# Side-chain swaps in a minibinder against a tail fiber protein

The target is a tail fiber protein.

Target sequence: MTHLFKTEHFTILEVTDPVATKDGMINLTVTFEGLGKFPFTASQDDTEIHGLWLHGEALRGTFGPVAEYERPLPTLQDLQEELDKILPDVYLGLATSEEVELAKLLRIQIKAMTA

Starting binder: GAKKKLRILLILFKSQAKNPYVMQALVERLRETVGEILKEKGSELSDEDFEEEFEELERLAKKPSKKAAKKMKKIQKRILRKAGLSEFIKYLDQ

Predicted structure:
């Protein structure tokens, strides 16, 4: 019998696909003997020893690199709002070269989405 | 078996109260597992006889809170008693 972790009530056979949440937890796919694959959110505040073990091992890289929280893709409105935040500085000559380059890239992307 | 699945699911409800996605998956699997146990023991009941209870669990799982967790526990205990599975109530109180 091969297992990664065992308690009185749980036998964990496999853990995959660690993904960080924006709140500092880690989403995992856990294979429980008898239940099968199931989603699990590991946190350092878990009341159960298996949850604490999952969180610690995920942070150590035991289940592979933890993917970053994936934000939704920006909409046209999001890009326009971001551009509007920096344009006053560009108009006034106060923008850094990095801000000017960002404005160019945002404008190119907005034009591509509206063509 | 199905009774082992039930035990695991009930314990996971305690551990996963903060994540609506996991809580919803737990409710779906709980419905399936209770149905399996009822079928295996030849009960006249099925998971459809608990529709009101499972609908309320689904609603509560979408917006988790301490208050929602207390309500979910009461509903889960009612399901277990009605299904003749009272020996599993202890896994909700640990």
């Amino acid at each position: 019998m091969t297992h990664l972790f065992k308690t009185e009530h749980f036998t964990i056979l496999e853990v995959t696909d660690p993904v960080a949440t924006k709140d500092g937890m880690i989403n995992l796919t856990v294979t429980f003997e008898g239940l099968g694959k199931f989603p699990f959110t590991a946190s350092q505040d878990d009341t159960e020893i298996h949850g604490l073990w999952l969180h610690g091992e995920a942070l150590r890289g035991t289940f592979g690199p933890v993917a970053e929280y994936e934000r939704p893709l920006p909409t046209l409105q999001d890009l326009q709002e971001e551009l509007d935040k920096i344009l006053p500085d560009v108009y006034l000559g106060l923008a850094t070269s990095e801000e000017v380059e960002l404005a160019k890239l945002l404008r190119i992307q907005i034009k591509a989405m509206t063509a | 078996g199905a009774k082992k699945k039930l035990r695991i699911l009930l314990i996971l409800f305690k551990s996963q109260a903060k994540n609506p996605y996991v809580m919803q998956a737990l409710v779906e699997r709980l419905r399936e597992t209770v149905g399996e146990i009822l079928k295996e023991k030849g009960s006249e009941l099925s998971d459809e006889d608990f529709e009101e209870e499972f609908e309320e669990l689904e609603r509560l799982a979408k917006k988790p809170s301490k208050k929602a967790a207390k309500k979910m526990k009461k509903i889960q205990k009612r399901i277990l008693r009605k299904a003749g599975l009272s020996e599993f109530i202890k896994y909700l109180d640990q």

Every structure and binding outcome described here is a computational prediction, not a measurement.

## L9I

The predicted affinity of the L9I candidate comes out even with the baseline, initially the starting binder. In binder helix 1, Leu9 rests against target Leu35 and Phe38. Isoleucine reaches only Leu35, so this Phe38 contact seems dispensable. Leu9 stays.

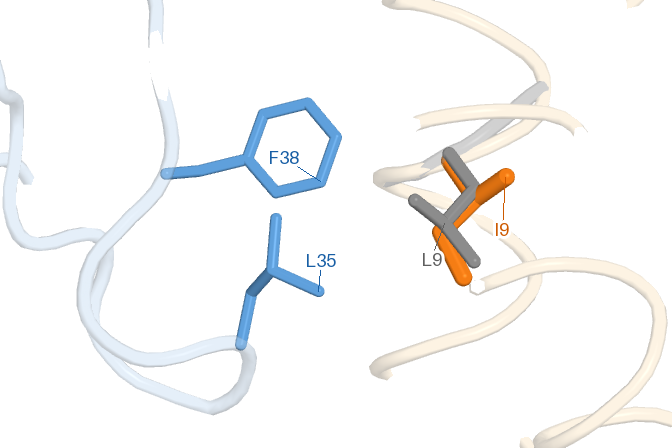
L9I beside target Leu35 and Phe38, with the old side chain gray, the new one orange and target residues blue. Here and below, any dashes link polar atoms that lie close in one sampled model; some don't hold up in repeat predictions, and the text doesn't count them.

## S15D

S15D leaves predicted affinity unchanged. Ser15, in helix 1, touches target Glu48. Aspartate instead meets target Phe40 and hydrogen-bonds to His50, but sits near the negative Asp46, and binder Lys14 loses its salt bridge to Glu48. Gains and costs may cancel, and Ser15 stays.

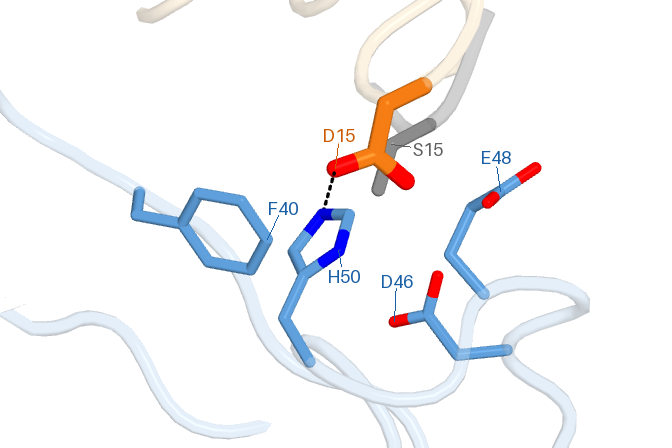
S15D with target Phe40, Asp46, Glu48 and His50.

## L12Y/L26E

For L12Y/L26E, the predicted result is a large loss of binding. Leu12 in helix 1 contacts target Phe32 and Phe40, while Leu26 in helix 2 contacts Phe38. The candidate has no reliable docked structure and is dropped. Tyrosine may crowd this aromatic patch, or glutamate may bury a charge against it.

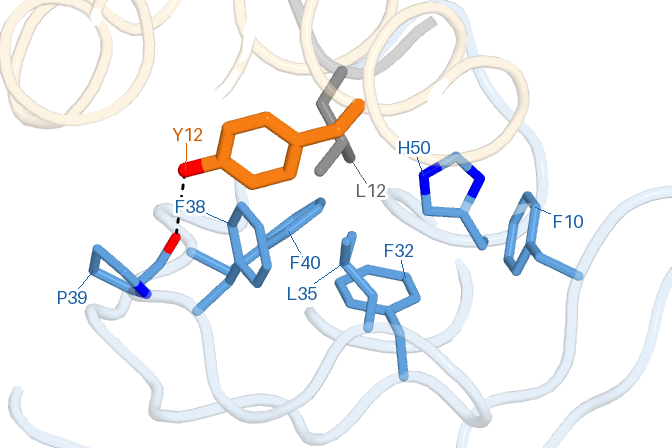
L12Y at the target patch that includes Phe32, Phe38 and Phe40.

## K4L/K18Q

K4L/K18Q probably makes no difference to predicted binding. Binder Lys4 in helix 1 grazes target Glu33, and leucine only skims the same area. Loop residue Lys18 brushes target Asp45, while glutamine finds no lasting partner. Little is at stake in such marginal contacts, and the baseline stands.

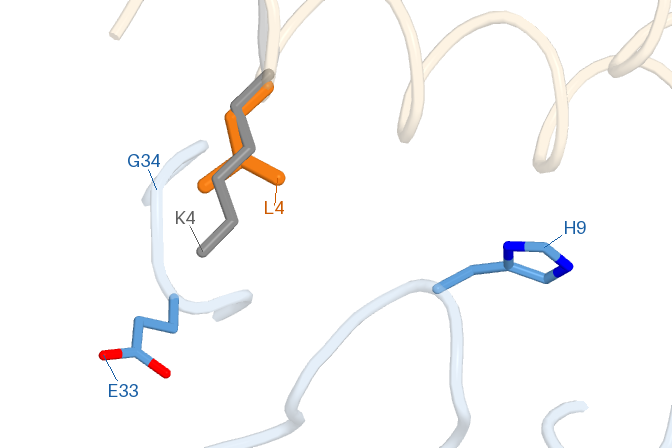
K4L near target His9, Glu33 and Gly34.

## N19K

With N19K, the complex is expected to form more readily. Asn19, in the loop between binder helices 1 and 2, hydrogen-bonds to target Thr41. Lysine bonds to the Thr41 backbone, reaches Ser43 and forms a salt bridge with Asp46. Its length and positive charge plausibly suit this acidic target loop. The candidate becomes the baseline.

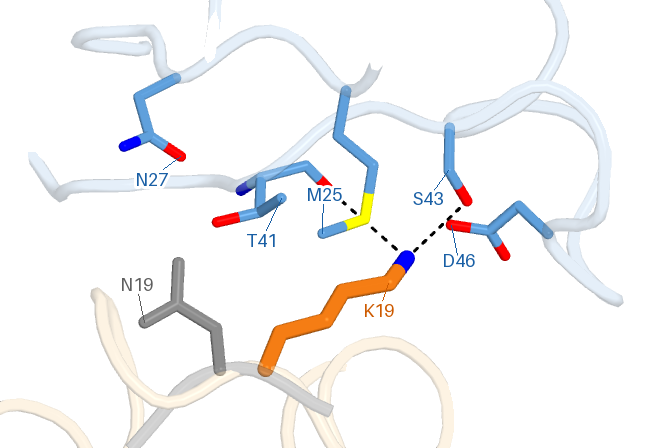
N19K with target Thr41, Ser43 and Asp46.

## R7H/L26M

The modelled affinity of R7H/L26M comes out ahead of the baseline. In helix 1, Arg7 hardly reaches target His9, whereas histidine lies against it and makes a hydrogen bond. Met26 keeps leucine's contact with target Phe38. The new bond is an attractive explanation, but this comparison cannot divide the credit. Both swaps carry forward.

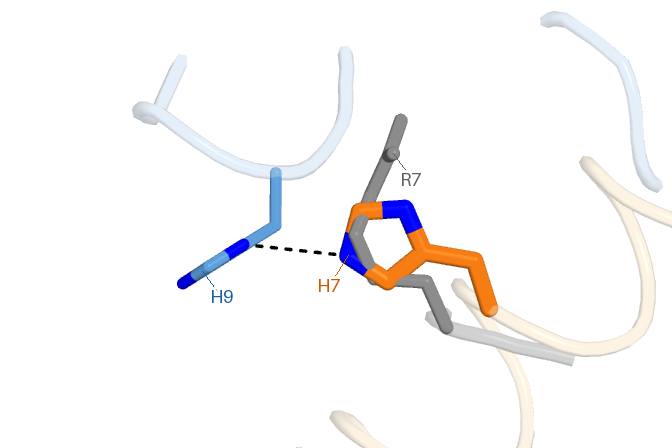
R7H beside target His9.

## I8M/A25L

I8M/A25L diminishes predicted affinity. Ile8, in helix 1, nestles among target Phe10, Phe32 and Leu35; methionine misses Phe32, and binder His7 loses its hydrogen bond. In helix 2, Leu25 adds target Phe38 to alanine's Pro39 contact. Poorer packing at position 8 may outweigh that addition. Neither swap is kept.

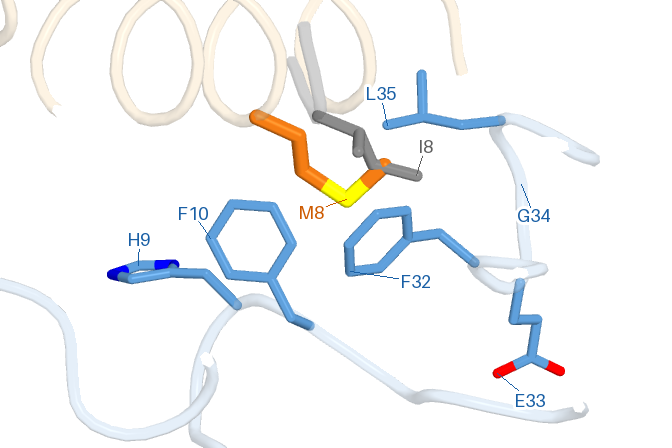
I8M with target Phe10, Phe32 and Leu35.

## L9M/Y21N/V22M

L9M/Y21N/V22M gives a large predicted loss of binding and is discarded. Binder Met9 gives up target Phe38, and Met22 in helix 2 retains valine's partners. Next door, Tyr21 spans target Asn27, Pro39 and Phe40, while asparagine reaches only Asn27, albeit with a hydrogen bond. Losing the ring's broad surface is a plausible cause, though not an isolated one.

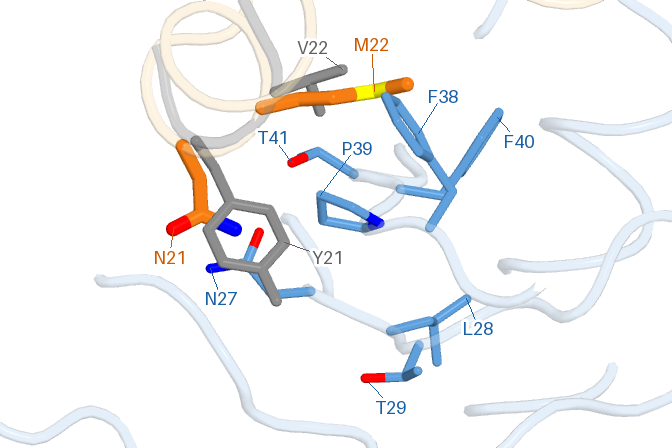
Y21N and V22M with target Asn27, Phe38, Pro39 and Phe40.

## Q16M/V22I

Q16M/V22I probably impairs binding, according to the prediction. Gln16, in helix 1, touches target Phe40 and hydrogen-bonds to the Thr41 backbone. Methionine cannot supply that bond and meets Phe38 instead. Binder Ile22 trades target Phe38 and Pro39 for Thr41, and Leu12 leaves Phe38 and Phe40. The binder appears to sit differently, so the cost may be spread widely. The baseline stands.

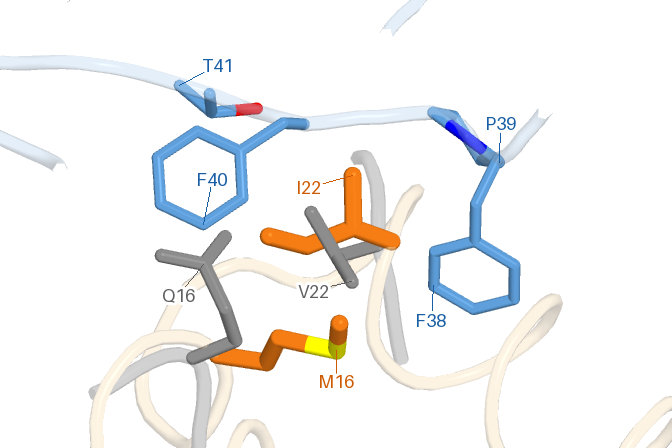
Q16M and V22I with target Phe38 through Thr41, the old binder overlaid on the new pose.

## K5P/I11V

If the binder takes K5P/I11V, its complex is predicted to form more readily. In helix 1, proline loosens Lys5's contact with target Leu35, while the smaller Val11 retains target His9 and Phe10. The new interactions lie elsewhere: binder Lys4 hydrogen-bonds to the His9 backbone, and Tyr91 and Gln94 also engage His9. The swaps may let the binder settle more snugly around this target loop. Both join the baseline.

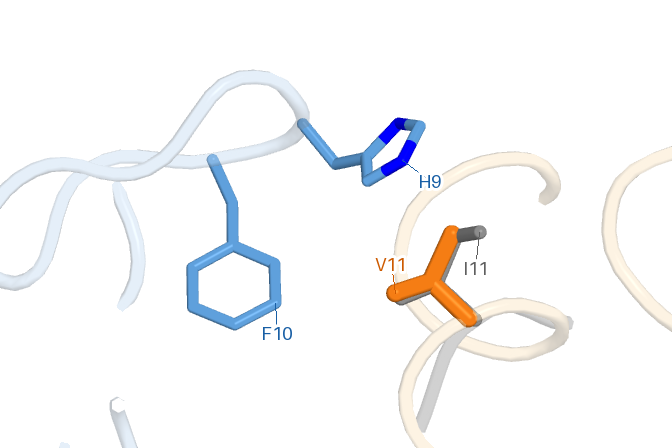
I11V with target His9 and Phe10.

## M26L

The computed affinity of M26L comes out behind the baseline. Both binder side chains touch target Phe38, so that contact alone does not explain the loss. With leucine, however, binder Lys4 and His7 lose their hydrogen bonds to target His9. Flexible methionine may allow a seating that serves both regions. This reversal shows that Met26 contributes in the present baseline, and it stays.

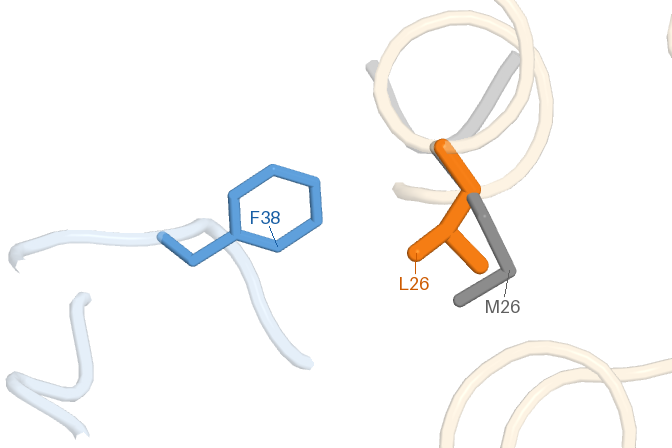
M26L against target Phe38.

## S15L/V22W

Predicted affinity falls sharply with S15L/V22W. Binder Ser15 only skims the target, whereas leucine presses on Phe10, Glu48 and His50. Trp22 keeps valine's contacts with target Pro39 and Phe40 and adds hydrogen bonds to Asn27 and Thr41. Yet binder Lys4, His7 and Leu9 lose contacts, suggesting that the added bulk displaces helix 1. The candidate is dropped.

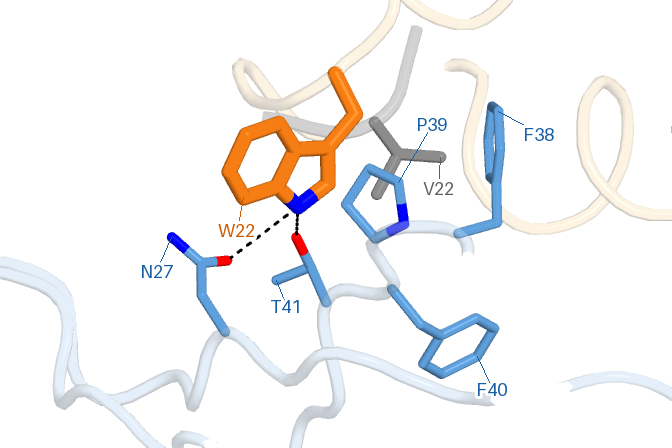
V22W with target Asn27, Pro39, Phe40 and Thr41.

## V11P/K19Y

For V11P/K19Y, the prediction is a loss of binding relative to the baseline. Binder Pro11 keeps target Phe10 but loses His9, as do Lys4 and His7; a mid-helix proline lacks a backbone NH and may distort the helix. Binder Tyr19 still touches target Met25 and Thr41, but lacks lysine's charge and its bond to the Thr41 backbone. Either swap could be responsible, and neither is kept.

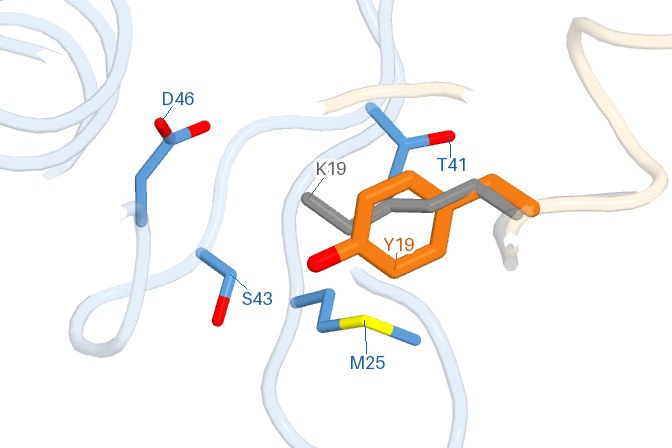
K19Y with target Met25, Thr41, Ser43 and Asp46.

## K4M/P20S/Y91F

K4M/P20S/Y91F probably leaves modelled binding as it is. Binder Met4 forfeits lysine's bond to the target His9 backbone. Position 20, in helix 2, has no persistent target contact either way. In helix 5, Phe91 meets His9 as tyrosine does. Neither the Lys4 bond nor the Tyr91 hydroxyl seems essential. The baseline is unchanged.

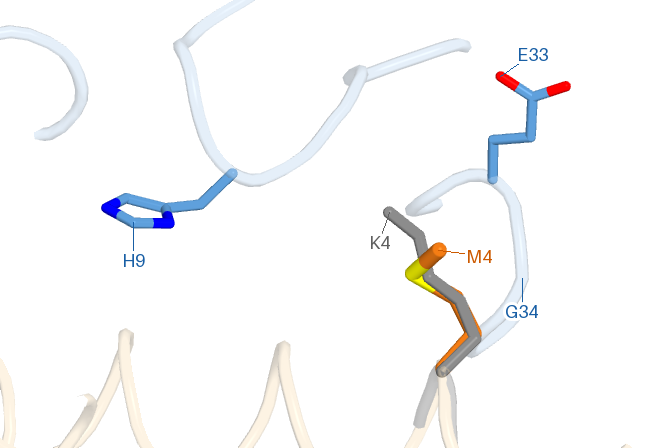
K4M near target His9, Glu33 and Gly34.

## I8Y/Q16N

With I8Y/Q16N, the complex is expected to form far less readily. No dependable binding arrangement emerges, so explanations rest on the old contacts. Tyrosine may be too large for Ile8's place among target Phe10, Phe32 and Leu35, and asparagine too short for Gln16's bond to the target Thr41 backbone. Both are rejected.

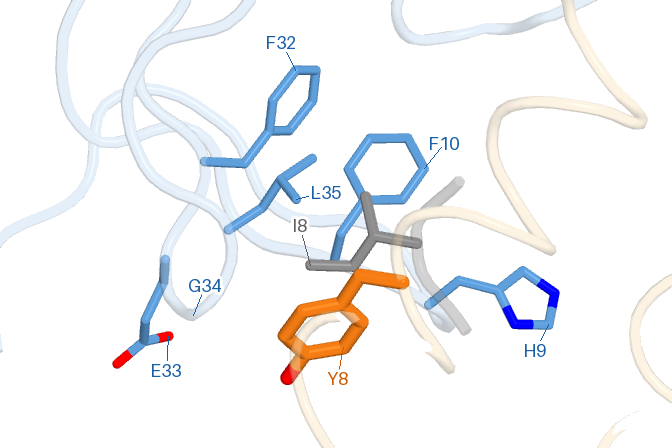
I8Y at the target patch formed by Phe10, Phe32 and Leu35.

## G1S/A25L/L60M

The predicted affinity of G1S/A25L/L60M comes out ahead, and all three swaps are kept. Binder position 1, at the terminus, and position 60, in helix 3, make no lasting target contact before or after. Leu25 touches target Pro39 but loses alanine's Phe38 contact, while binder Ser15 gains a hydrogen bond to target Asp46 and contacts with Phe40 and Glu48. The swapped residues' own contacts do not explain the gain. A25L also appears in the losing I8M/A25L, which casts suspicion on I8M, although the baselines differ.

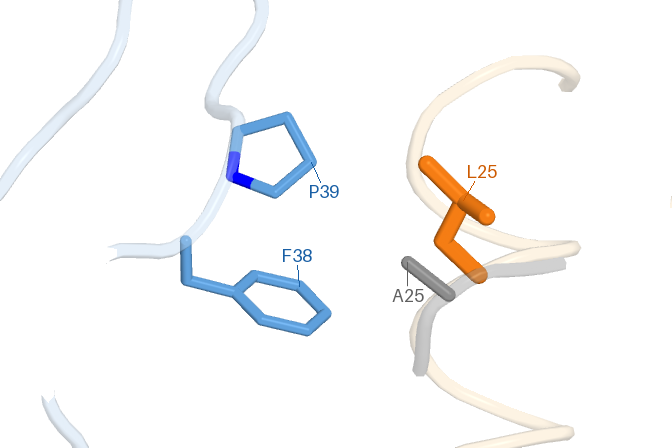
A25L beside target Phe38 and Pro39.

## The resulting design

The best design overall carries G1S/K5P/R7H/I11V/N19K/A25L/L26M/L60M. It is predicted to bind far better than the starting binder, with a confidently modelled interface.

Final binder: SAKKPLHILLVLFKSQAKKPYVMQLMVERLRETVGEILKEKGSELSDEDFEEEFEELERMAKKPSKKAAKKMKKIQKRILRKAGLSEFIKYLDQ

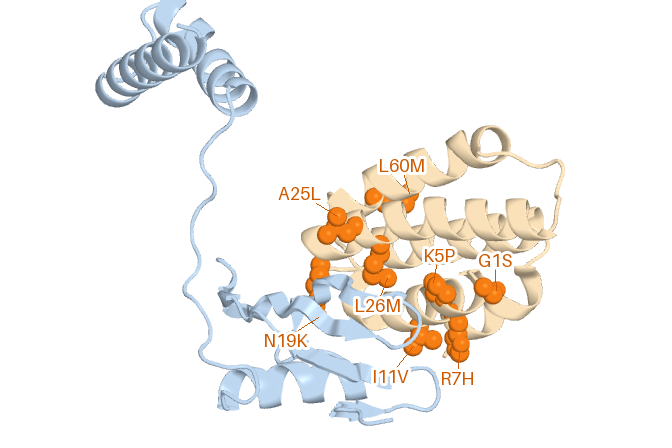
The final complex, with the target pale blue, the binder pale orange and side chains that differ from the start as orange spheres.

## What this target wants from a binder

The predictions favor medium-sized hydrophobic side chains against the target's Phe10, Phe32, Leu35, Phe38 and Phe40. Binder Ile8, Leu12, Val22 and Met26 cover this surface, with methionine preferred to leucine at 26. Position 9 accepts leucine or isoleucine.

Around that core, they favor polar groups with enough reach: binder Gln16 for the target Thr41 backbone, Lys19 for Thr41, Ser43 and Asp46, and Lys14 for Glu48. Target His9 is well served by binder His7, Val11 and an aromatic ring at 91, while position 4 is tolerant.

The predictions argue against large rings at binder positions 8, 12 and 22, negative charge at 26, proline at 11, and giving up Tyr21 or Gln16. These warnings come from combined swaps, so each is tentative. Added local contacts can accompany weaker predicted binding, so judge every swap by how the whole binder sits.